Engineer: The target is actin-depolymerizing factor 1 from Petunia hybrida: MANAASGMAVHDDCKLRFLELKAKRTHRFIVYKIEEKQKQVVVEKIGEPTESYEDFAASLPENECRYAVYDFDFVTAENCQKSRIFFIAWCPDTARVRSKMIYASSKDRFKRELDGIQVELQACDPTEMGLDVIQSRAN

The starting binder is a nanobody: QLQLVESGGGLVQAGGSLRLSCTASGSYDAMGWFRQGPGKEREFVAVILIRMGFTYYVDSVKGRFTISRDNAKNTLYLQMNSLKSEDTAVYYCAAALSLWDYDDPYWGKGTRVTVSS

Structure prediction before any mutation:
Amino acid sequence: MANAASGMAVHDDCKLRFLELKAKRTHRFIVYKIEEKQKQVVVEKIGEPTESYEDFAASLPENECRYAVYDFDFVTAENCQKSRIFFIAWCPDTARVRSKMIYASSKDRFKRELDGIQVELQACDPTEMGLDVIQSRAN
Amino acid sequence: QLQLVESGGGLVQAGGSLRLSCTASGSYDAMGWFRQGPGKEREFVAVILIRMGFTYYVDSVKGRFTISRDNAKNTLYLQMNSLKSEDTAVYYCAAALSLWDYDDPYWGKGTRVTVSS
């Protein structure tokens, strides 16, 4: 049997928590982890609206891969409040190669569950997802 | 049954090139190369994800080695350029039916590469 898909399942909470973030604005970010034993992506952590981007970045493990979404609020030059929903593929260079392969091959399938992502970032180290990168991509 | 047949090893002078081949039967999610130098543990060298085409390399070989695959021949290659004495090792082809099993792949018998100064 040719395996055209990664074989990864998506836990129902992943979409449900994302819809809360998108529609209700009750979460600043969501960190997702692939549970390798179950071959399933799950919600690992939910950030409160009062948490900063620095709090979010600190929540990502230094040597393990994760997916995340971040609801980035900003004010335009015209003083209009805006937001952008970022999808961040965190795959640090120090992560196990097996993990990098699994996250890379599963990304597009997972993103199909998250309707409304506006910006996608791939980050292999903290500088590739620094606040300056986020701000530049939000416009 | 899975069979991995490596070829292309040999003796080469530093700065030279070799191309390793691994012919496989069956269908895999990932194929790659590992190596074991004298007195060292087996270490990862390179891998290619069959469906996606993504490649990953250990830092010490980036820019010098290229992993590739001929889908029609079901053959994995490792092009090794600018060889150094530290590249001397037995090189093993590895194949995984599922990405989830890459820590326990099928292994070939190995092909010896010796780089002389």
């Amino acid at each position: 049997m040719a395996n055209a898909a990664s074989g990864m399942a998506v836990h129902d909470d992943c979409k449900l928590r994302f819809l809360e973030l998108k529609a209700k604005r009750t979460h600043r970010f969501i960190v997702y982890k692939i549970e390798e034993k179950q071959k399933q992506v799950v919600v690992e952590k939910i950030g409160e609206p009062t948490e900063s981007y620095e709090d979010f970045a600190a929540s990502l493990p230094e040597n393990e891969c994760r997916y995340a979404v971040y609801d980035f609020d900003f004010v335009t030059a015209e003083n209009c409040q805006k937001s952008r929903i970022f999808f961040i593929a965190w795959c640090p260079d120090t992560a196990r190669v097996r993990s990098k392969m699994i996250y890379a091959s599963s990304k597009d399938r997972f993103k199909r569950e998250l309707d409304g992502i506006q910006v996608e970032l791939q980050a292999c180290d903290p500088t590739e997802m620094g606040l300056d990168v986020i701000q530049s991509r939000a416009n | 049954q899975l069979q991995l047949v490596e070829s292309g090893g040999g003796l080469v002078q530093a700065g030279g090139s070799l191309r390793l081949s691994c012919t496989a039967s069956g269908s895999y999610d990932a194929m790659g190369w590992f190596r074991q130098g004298p007195g060292k543990e087996r270490e990862f060298v390179a891998v290619i994800l069959i469906r996606m085409g993504f490649t990953y390399y250990v830092d010490s070989v980036k820019g010098r080695f290229t992993i590739s695959r001929d889908n029609a021949k079901n053959t994995l290659y490792l092009q090794m350029n600018s060889l150094k004495s530290e590249d001397t090792a037995v090189y093993y082809c590895a194949a995984a039916l599922s990405l989830w099993d890459y820590d326990d792949p099928y292994w070939g018998k190995g092909t010896r590469v010796t780089v002389s100064s």

How does it sit?

Analyst: Mainly against a target helix. Numbering each chain sequentially, without an antibody scheme, binder Val47, Leu49, Tyr56, Leu99 and Tyr102 surround target Met101, while binder Phe44 and Phe54 meet target Val97 and Ala104, respectively. From the binder's CDR3 loop, Trp100 reaches in beside target Ile102, and Asp103 pairs with target Arg98. All structures and outcomes here are computed predictions, plausible but untested.

Engineer: The first trial combines Arg51→Glu and Trp100→Phe. Arg51 skims the target's N-terminal segment. Trp100 lies against target Met8, Ile34, Glu36, Lys39 and Ile102, with hydrogen bonds to Ser6 and Arg98. Is the pair positive, negative or null for affinity?

Analyst: Slightly negative, by prediction, so the start remains the current lead. No reliable pose emerges. A smaller ring may fill the site less well, but the charge reversal could also matter.

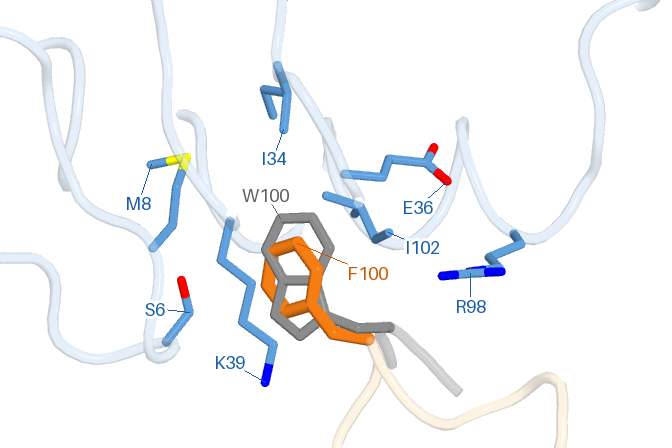
Trp100→Phe near target Met8, Ile34 and Ile102, with the old side chain gray, the new one orange and target residues blue. Throughout, dashed lines are the polar contacts of just the one model drawn; the text counts only contacts that most of the models share.

Engineer: Leu99, in CDR3, touches target Met101. Estimate whether Leu99→Val improves, impairs or maintains binding.

Analyst: It likely improves predicted binding greatly, and joins the current lead. Valine meets target Met101 and Ile102, and binder Met52 gains target Ala104. The shorter side chain may let this version settle better against the helix.

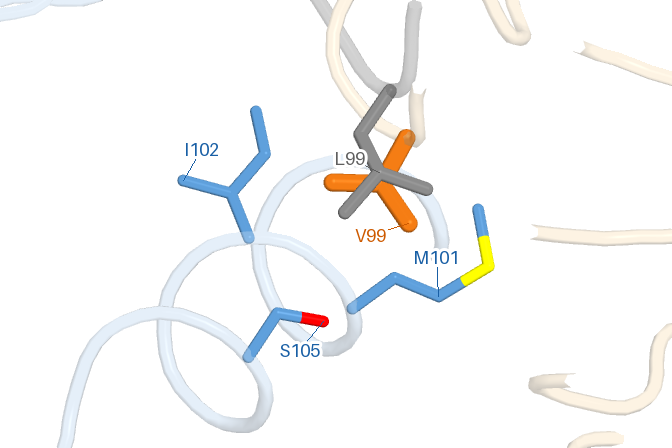
Leu99→Val beside target Met101, Ile102 and Ser105.

Engineer: Around CDR2, Phe54 rests on target Ala104, and Tyr56 on target Val97, Lys100 and Met101. Imagine the current lead with Phe54→Glu and Tyr56→Gln. How would affinity compare?

Analyst: Much lower affinity is predicted, so neither stays. The pose is too uncertain to assign contacts. Replacing both rings with polar groups plausibly removes nonpolar cover from the helix.

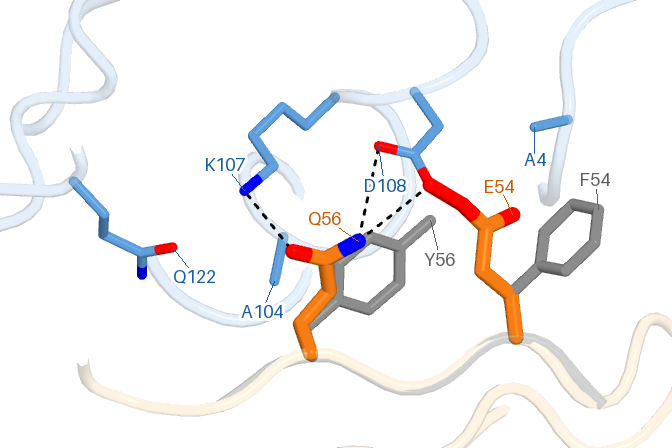
Phe54→Glu and Tyr56→Gln, with the old binder overlaid on the new pose, near target Ala104, Lys107 and Asp108.

Engineer: Binder Leu49 and Tyr102 both contact target Met101. Rate Leu49→Ile with Tyr102→Trp as a modification.

Analyst: Strongly beneficial to predicted binding, and both are kept. Ile49 retains target Met101, while Trp102 spans target Val97, Arg98 and Met101. Binder Phe54 gains Met101 as Tyr56 loses it, and Asp103 loses its salt bridge to target Arg98. The broader ring probably covers the helix better, though either mutation could contribute.

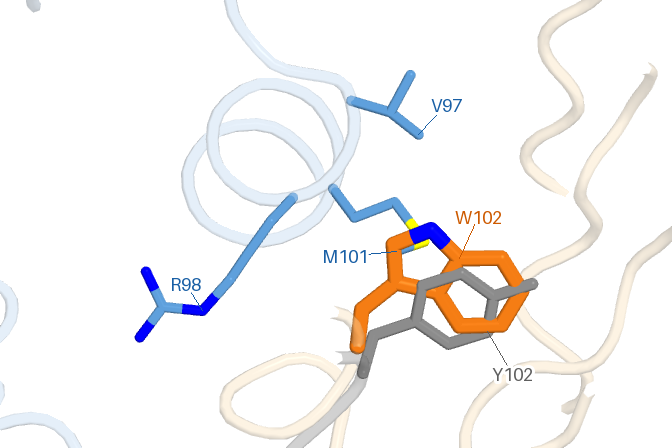
Tyr102→Trp against target Val97, Arg98 and Met101.

Engineer: Met52 touches target Ala104 and Ser105. Tyr56 contacts target Val97 and Lys100 and hydrogen-bonds to the Asp93 backbone. Would Met52→His with Tyr56→Ile help or hurt?

Analyst: Neither, really, in the prediction, so the current lead stands. His52 keeps only target Ser105, and Ile56 only target Lys100. A new salt bridge from binder Lys62 to target Asp93 may offset the losses, although binder Asp59 also brings a like charge near that aspartate.

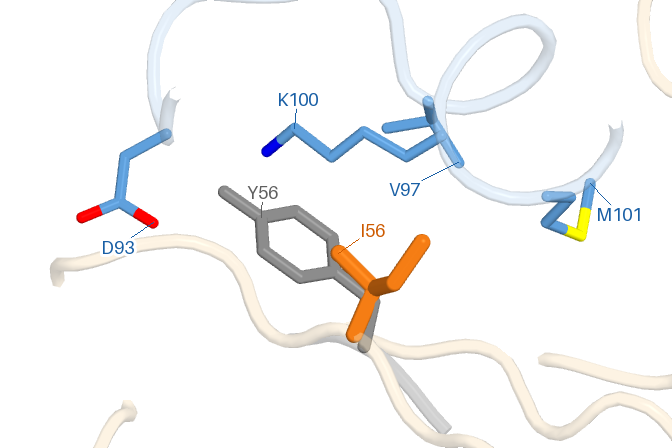
Tyr56→Ile near target Asp93, Val97 and Lys100.

Engineer: Binder Asp101 only grazes target Arg98. Rate Asp101→Glu as positive, negative or null.

Analyst: Most likely null for computed affinity, and it is not kept. Glutamate just brushes target Lys39. Despite new binder contacts with target Ala2 and Asn3, keeping the same charge at the interface edge seems to matter little.

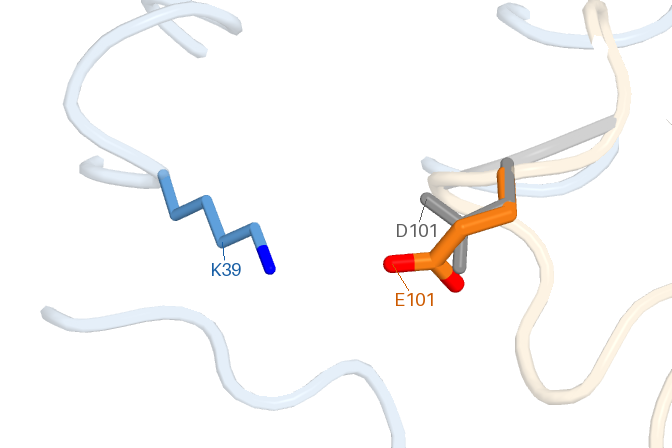
Asp101→Glu near target Lys39.

Engineer: Val99 sits against target Met101 and Ile102. Does the reversal, Val99→Leu, improve, impair or maintain binding?

Analyst: It likely maintains predicted binding, and valine stays. Leucine holds both contacts and adds target Ser6. Hydrogen bonds appear elsewhere, while binder Trp100 loses target Met8. Valine's earlier advantage apparently depends on its surroundings, which now include Ile49 and Trp102.

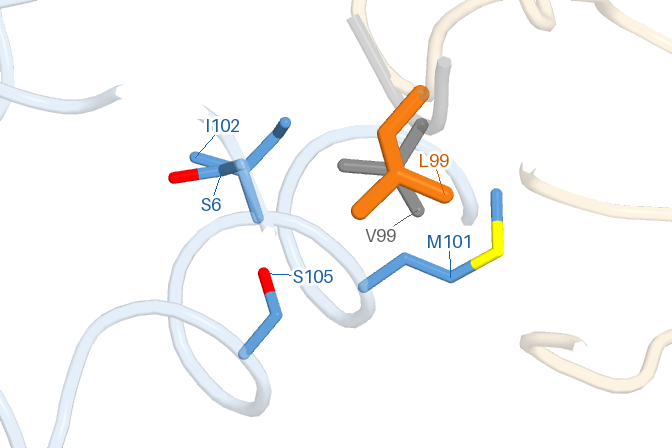
Val99→Leu beside target Ser6, Met101 and Ile102.

Engineer: Framework Val47 touches target Met101. Asp103 now forms a salt bridge with target Arg96 and leans on Arg98. How would a version with Val47→Trp and Asp103→Tyr compare?

Analyst: Its expected affinity is far lower, and both are dropped. There is no dependable pose. Tryptophan may crowd the helix, and tyrosine removes a charge suited to the arginines, but their effects cannot be separated.

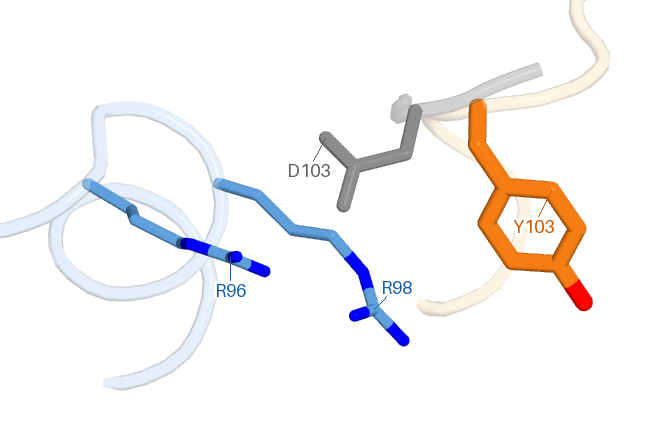
Asp103→Tyr near target Arg96 and Arg98.

Engineer: Trp102 covers target Val97, Arg98 and Met101. How do you rate Trp102→Phe?

Analyst: Harmful to predicted binding, so tryptophan stays. Phenylalanine reaches only target Met101, and binder Asp103 loses its bridge to target Arg96. This lone mutation suggests that the larger ring's reach matters.

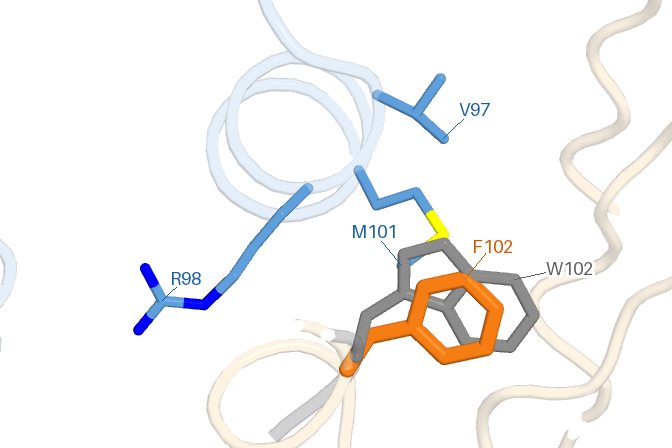
Trp102→Phe against target Val97, Arg98 and Met101.

Engineer: Binder Asp104 and Pro105, late in CDR3, make no lasting target contact. Would Asp104→Asn with Pro105→Leu help or hurt?

Analyst: Hurt, the prediction says, and neither is kept. The replacements make no lasting contact either, but binder Val99 loses target Ile102, and Asp103 shifts its bridge from target Arg96 to Arg98. The original pair may support the loop's shape.

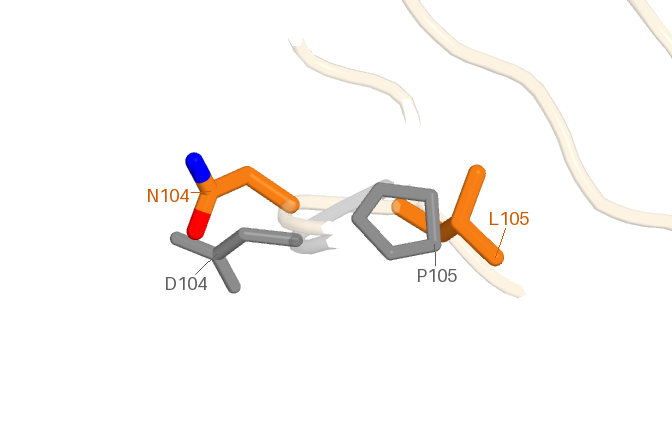
Asp104→Asn and Pro105→Leu, with no target residue close enough to show.

Engineer: Phe54 contacts target Met101 and Ala104, and Trp102 still spans target Val97, Arg98 and Met101. Is Phe54→Lys with Trp102→Tyr positive, negative or null?

Analyst: Negative for modelled affinity, leaving the current lead unchanged. Lys54 keeps only target Ala104, and Tyr102 only target Met101. Reduced helix coverage is a likely cause, echoing phenylalanine at 102, though lysine may share the blame.

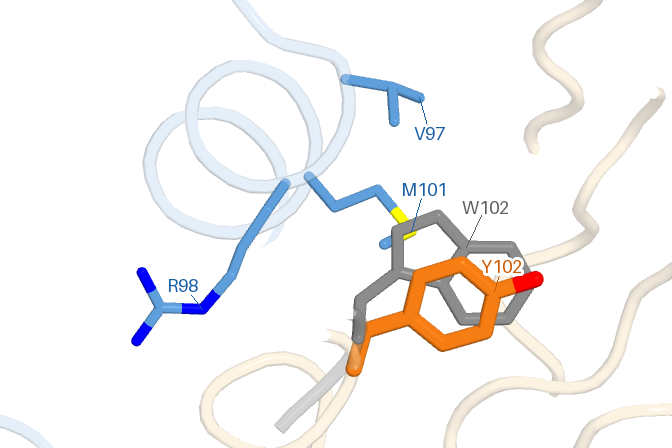
Trp102→Tyr against target Val97, Arg98 and Met101.

Engineer: Met52 lies on target Ala104 and Ser105. Trp100 nestles among target Met8, Ile34, Glu36, Lys39 and Ile102, its backbone hydrogen-bonded to Arg98. Estimate the effect of Met52→Thr with Trp100→Gln.

Analyst: They likely impair predicted binding severely, and are discarded. Thr52 meets target Ala4 and Ala5 instead of the helix, and Gln100 only skims the tryptophan's site. Losing both sets of packing contacts may explain it.

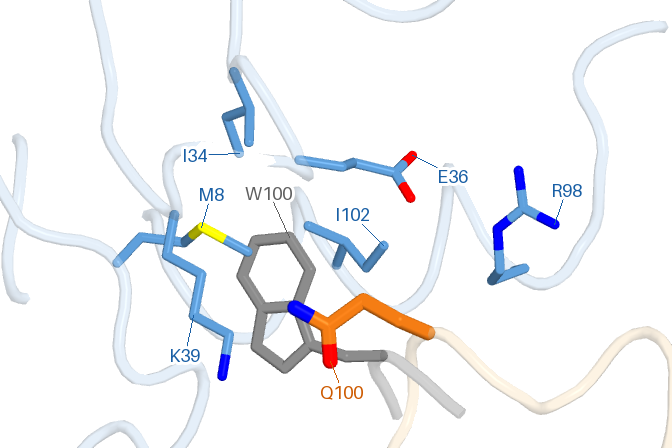
Trp100→Gln among target Met8, Ile34, Lys39 and Ile102.

Engineer: Imagine Trp100→Gln, at that same site, paired instead with Tyr56→Gln. Tyr56 contacts target Asp93, Val97 and Lys100. How does affinity compare with the current lead?

Analyst: It is predicted to be slightly lower, so neither is adopted. Gln56 hydrogen-bonds to target Lys100. Here Gln100 contacts target Met8 and Ile102 and bonds to Ser6 and Arg98, while binder Ser98 and Val99 bond to the backbone of target Ala5. These polar contacts may partly compensate, so the cost of losing tryptophan seems to depend on context.

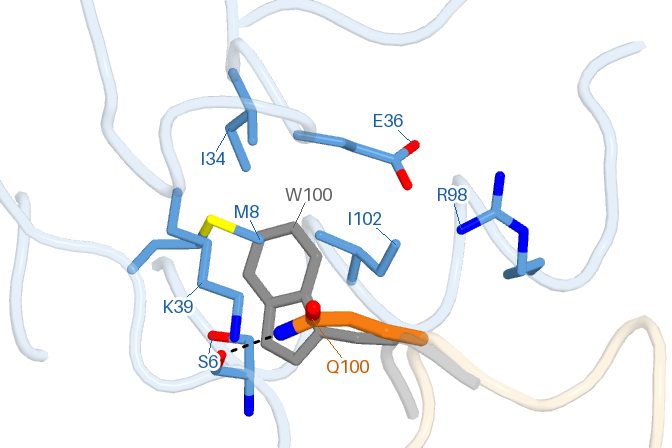
Trp100→Gln among target Ser6, Met8, Arg98 and Ile102.

Engineer: Met52 touches target Ala104 and Ser105, and Phe54 touches target Met101 and Ala104. Rate Met52→Leu with Phe54→Ile.

Analyst: Beneficial to expected binding, and both enter the current lead. Leu52 rests on target Ser105, while Ile54 hardly reaches target Ala104. Binder Tyr56 trades target Val97 for Met101 and a hydrogen bond to the Lys100 backbone. The pair may let that tyrosine sit better, but their own contacts do not explain the gain.

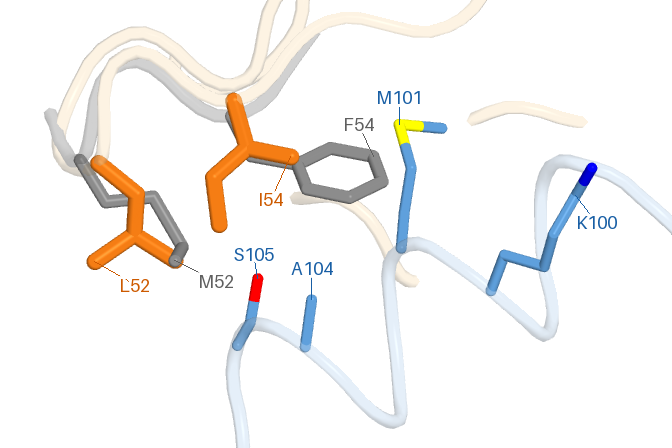
Met52→Leu and Phe54→Ile near target Lys100, Met101, Ala104 and Ser105.

Engineer: With Leu52 on target Ser105, and Tyr56 on target Lys100 and Met101, would Leu52→Gln plus Tyr56→Asp help or hurt?

Analyst: Hurt badly, by prediction, so both are rejected. Gln52 hydrogen-bonds to the backbone of target Ser105, and Asp56 forms a salt bridge with target Lys100. However, binder Trp100 loses target Met8, and Trp102 loses target Met101. The new bonds may not repay that lost packing and the cost of stripping water from polar groups.

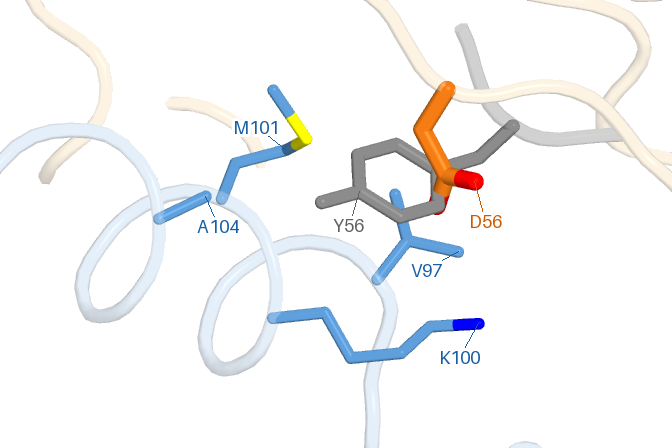
Tyr56→Asp near target Val97, Lys100 and Met101.

Engineer: Binder Ser98 has no stable target contact, while Asp103 bridges to target Arg96 and touches Arg98. Rate Ser98→Asn with Asp103→Tyr as positive, negative or null.

Analyst: Most likely negative for predicted affinity, and the current lead holds. Asn98 bonds to the backbone of target Ala4. Tyr103 touches target Arg98 but cannot form the salt bridge, and binder Trp100 loses its backbone bond to that arginine. The missing charge is a plausible cause, though it is never tested alone.

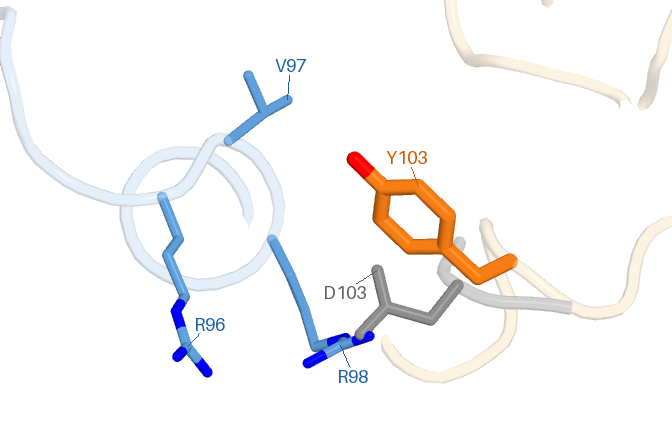
Asp103→Tyr near target Arg96, Val97 and Arg98.

Engineer: Which design comes out best overall?

Analyst: The one carrying Leu49→Ile, Met52→Leu, Phe54→Ile, Leu99→Val and Tyr102→Trp. It is predicted to bind far better than the start, with a confidently modelled interface.

Its sequence is: QLQLVESGGGLVQAGGSLRLSCTASGSYDAMGWFRQGPGKEREFVAVIIIRLGITYYVDSVKGRFTISRDNAKNTLYLQMNSLKSEDTAVYYCAAALSVWDWDDPYWGKGTRVTVSS

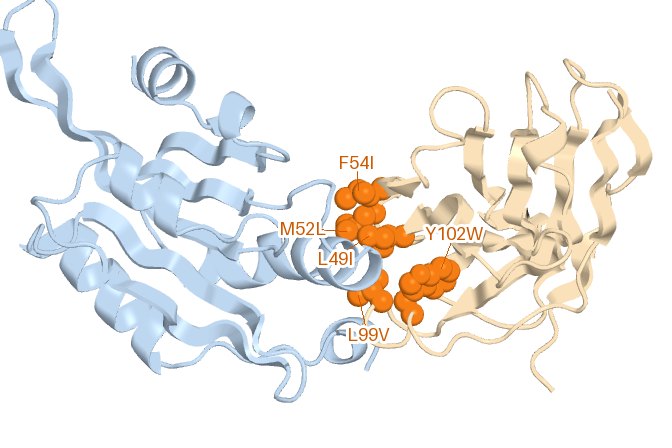
The final complex, with the target pale blue, the binder pale orange and side chains that differ from the start as orange spheres.

Engineer: What does this target want from a binder?

Analyst: The predictions favor nonpolar cover around target Met101, supplied by binder Val47, Ile49, Tyr56, Val99 and Trp102, with Phe44 on target Val97. On the binder, the clearest preference is tryptophan over smaller rings at 102. Valine suits 99, though leucine matches it in a later background, and leucine at 52 with isoleucine at 54 works as a pair. The predictions also favor keeping Trp100 beside target Met8 and Ile102, and acidic Asp103 facing target Arg96 and Arg98, although that evidence comes from paired mutations.

They argue against making binder 56 polar together with 52 or 54, combining bulk at 47 with loss of the charge at 103, and replacing the binder's Asp104 and Pro105 together. Extra hydrogen bonds or salt bridges appear to be no dependable substitute for close packing on this helix.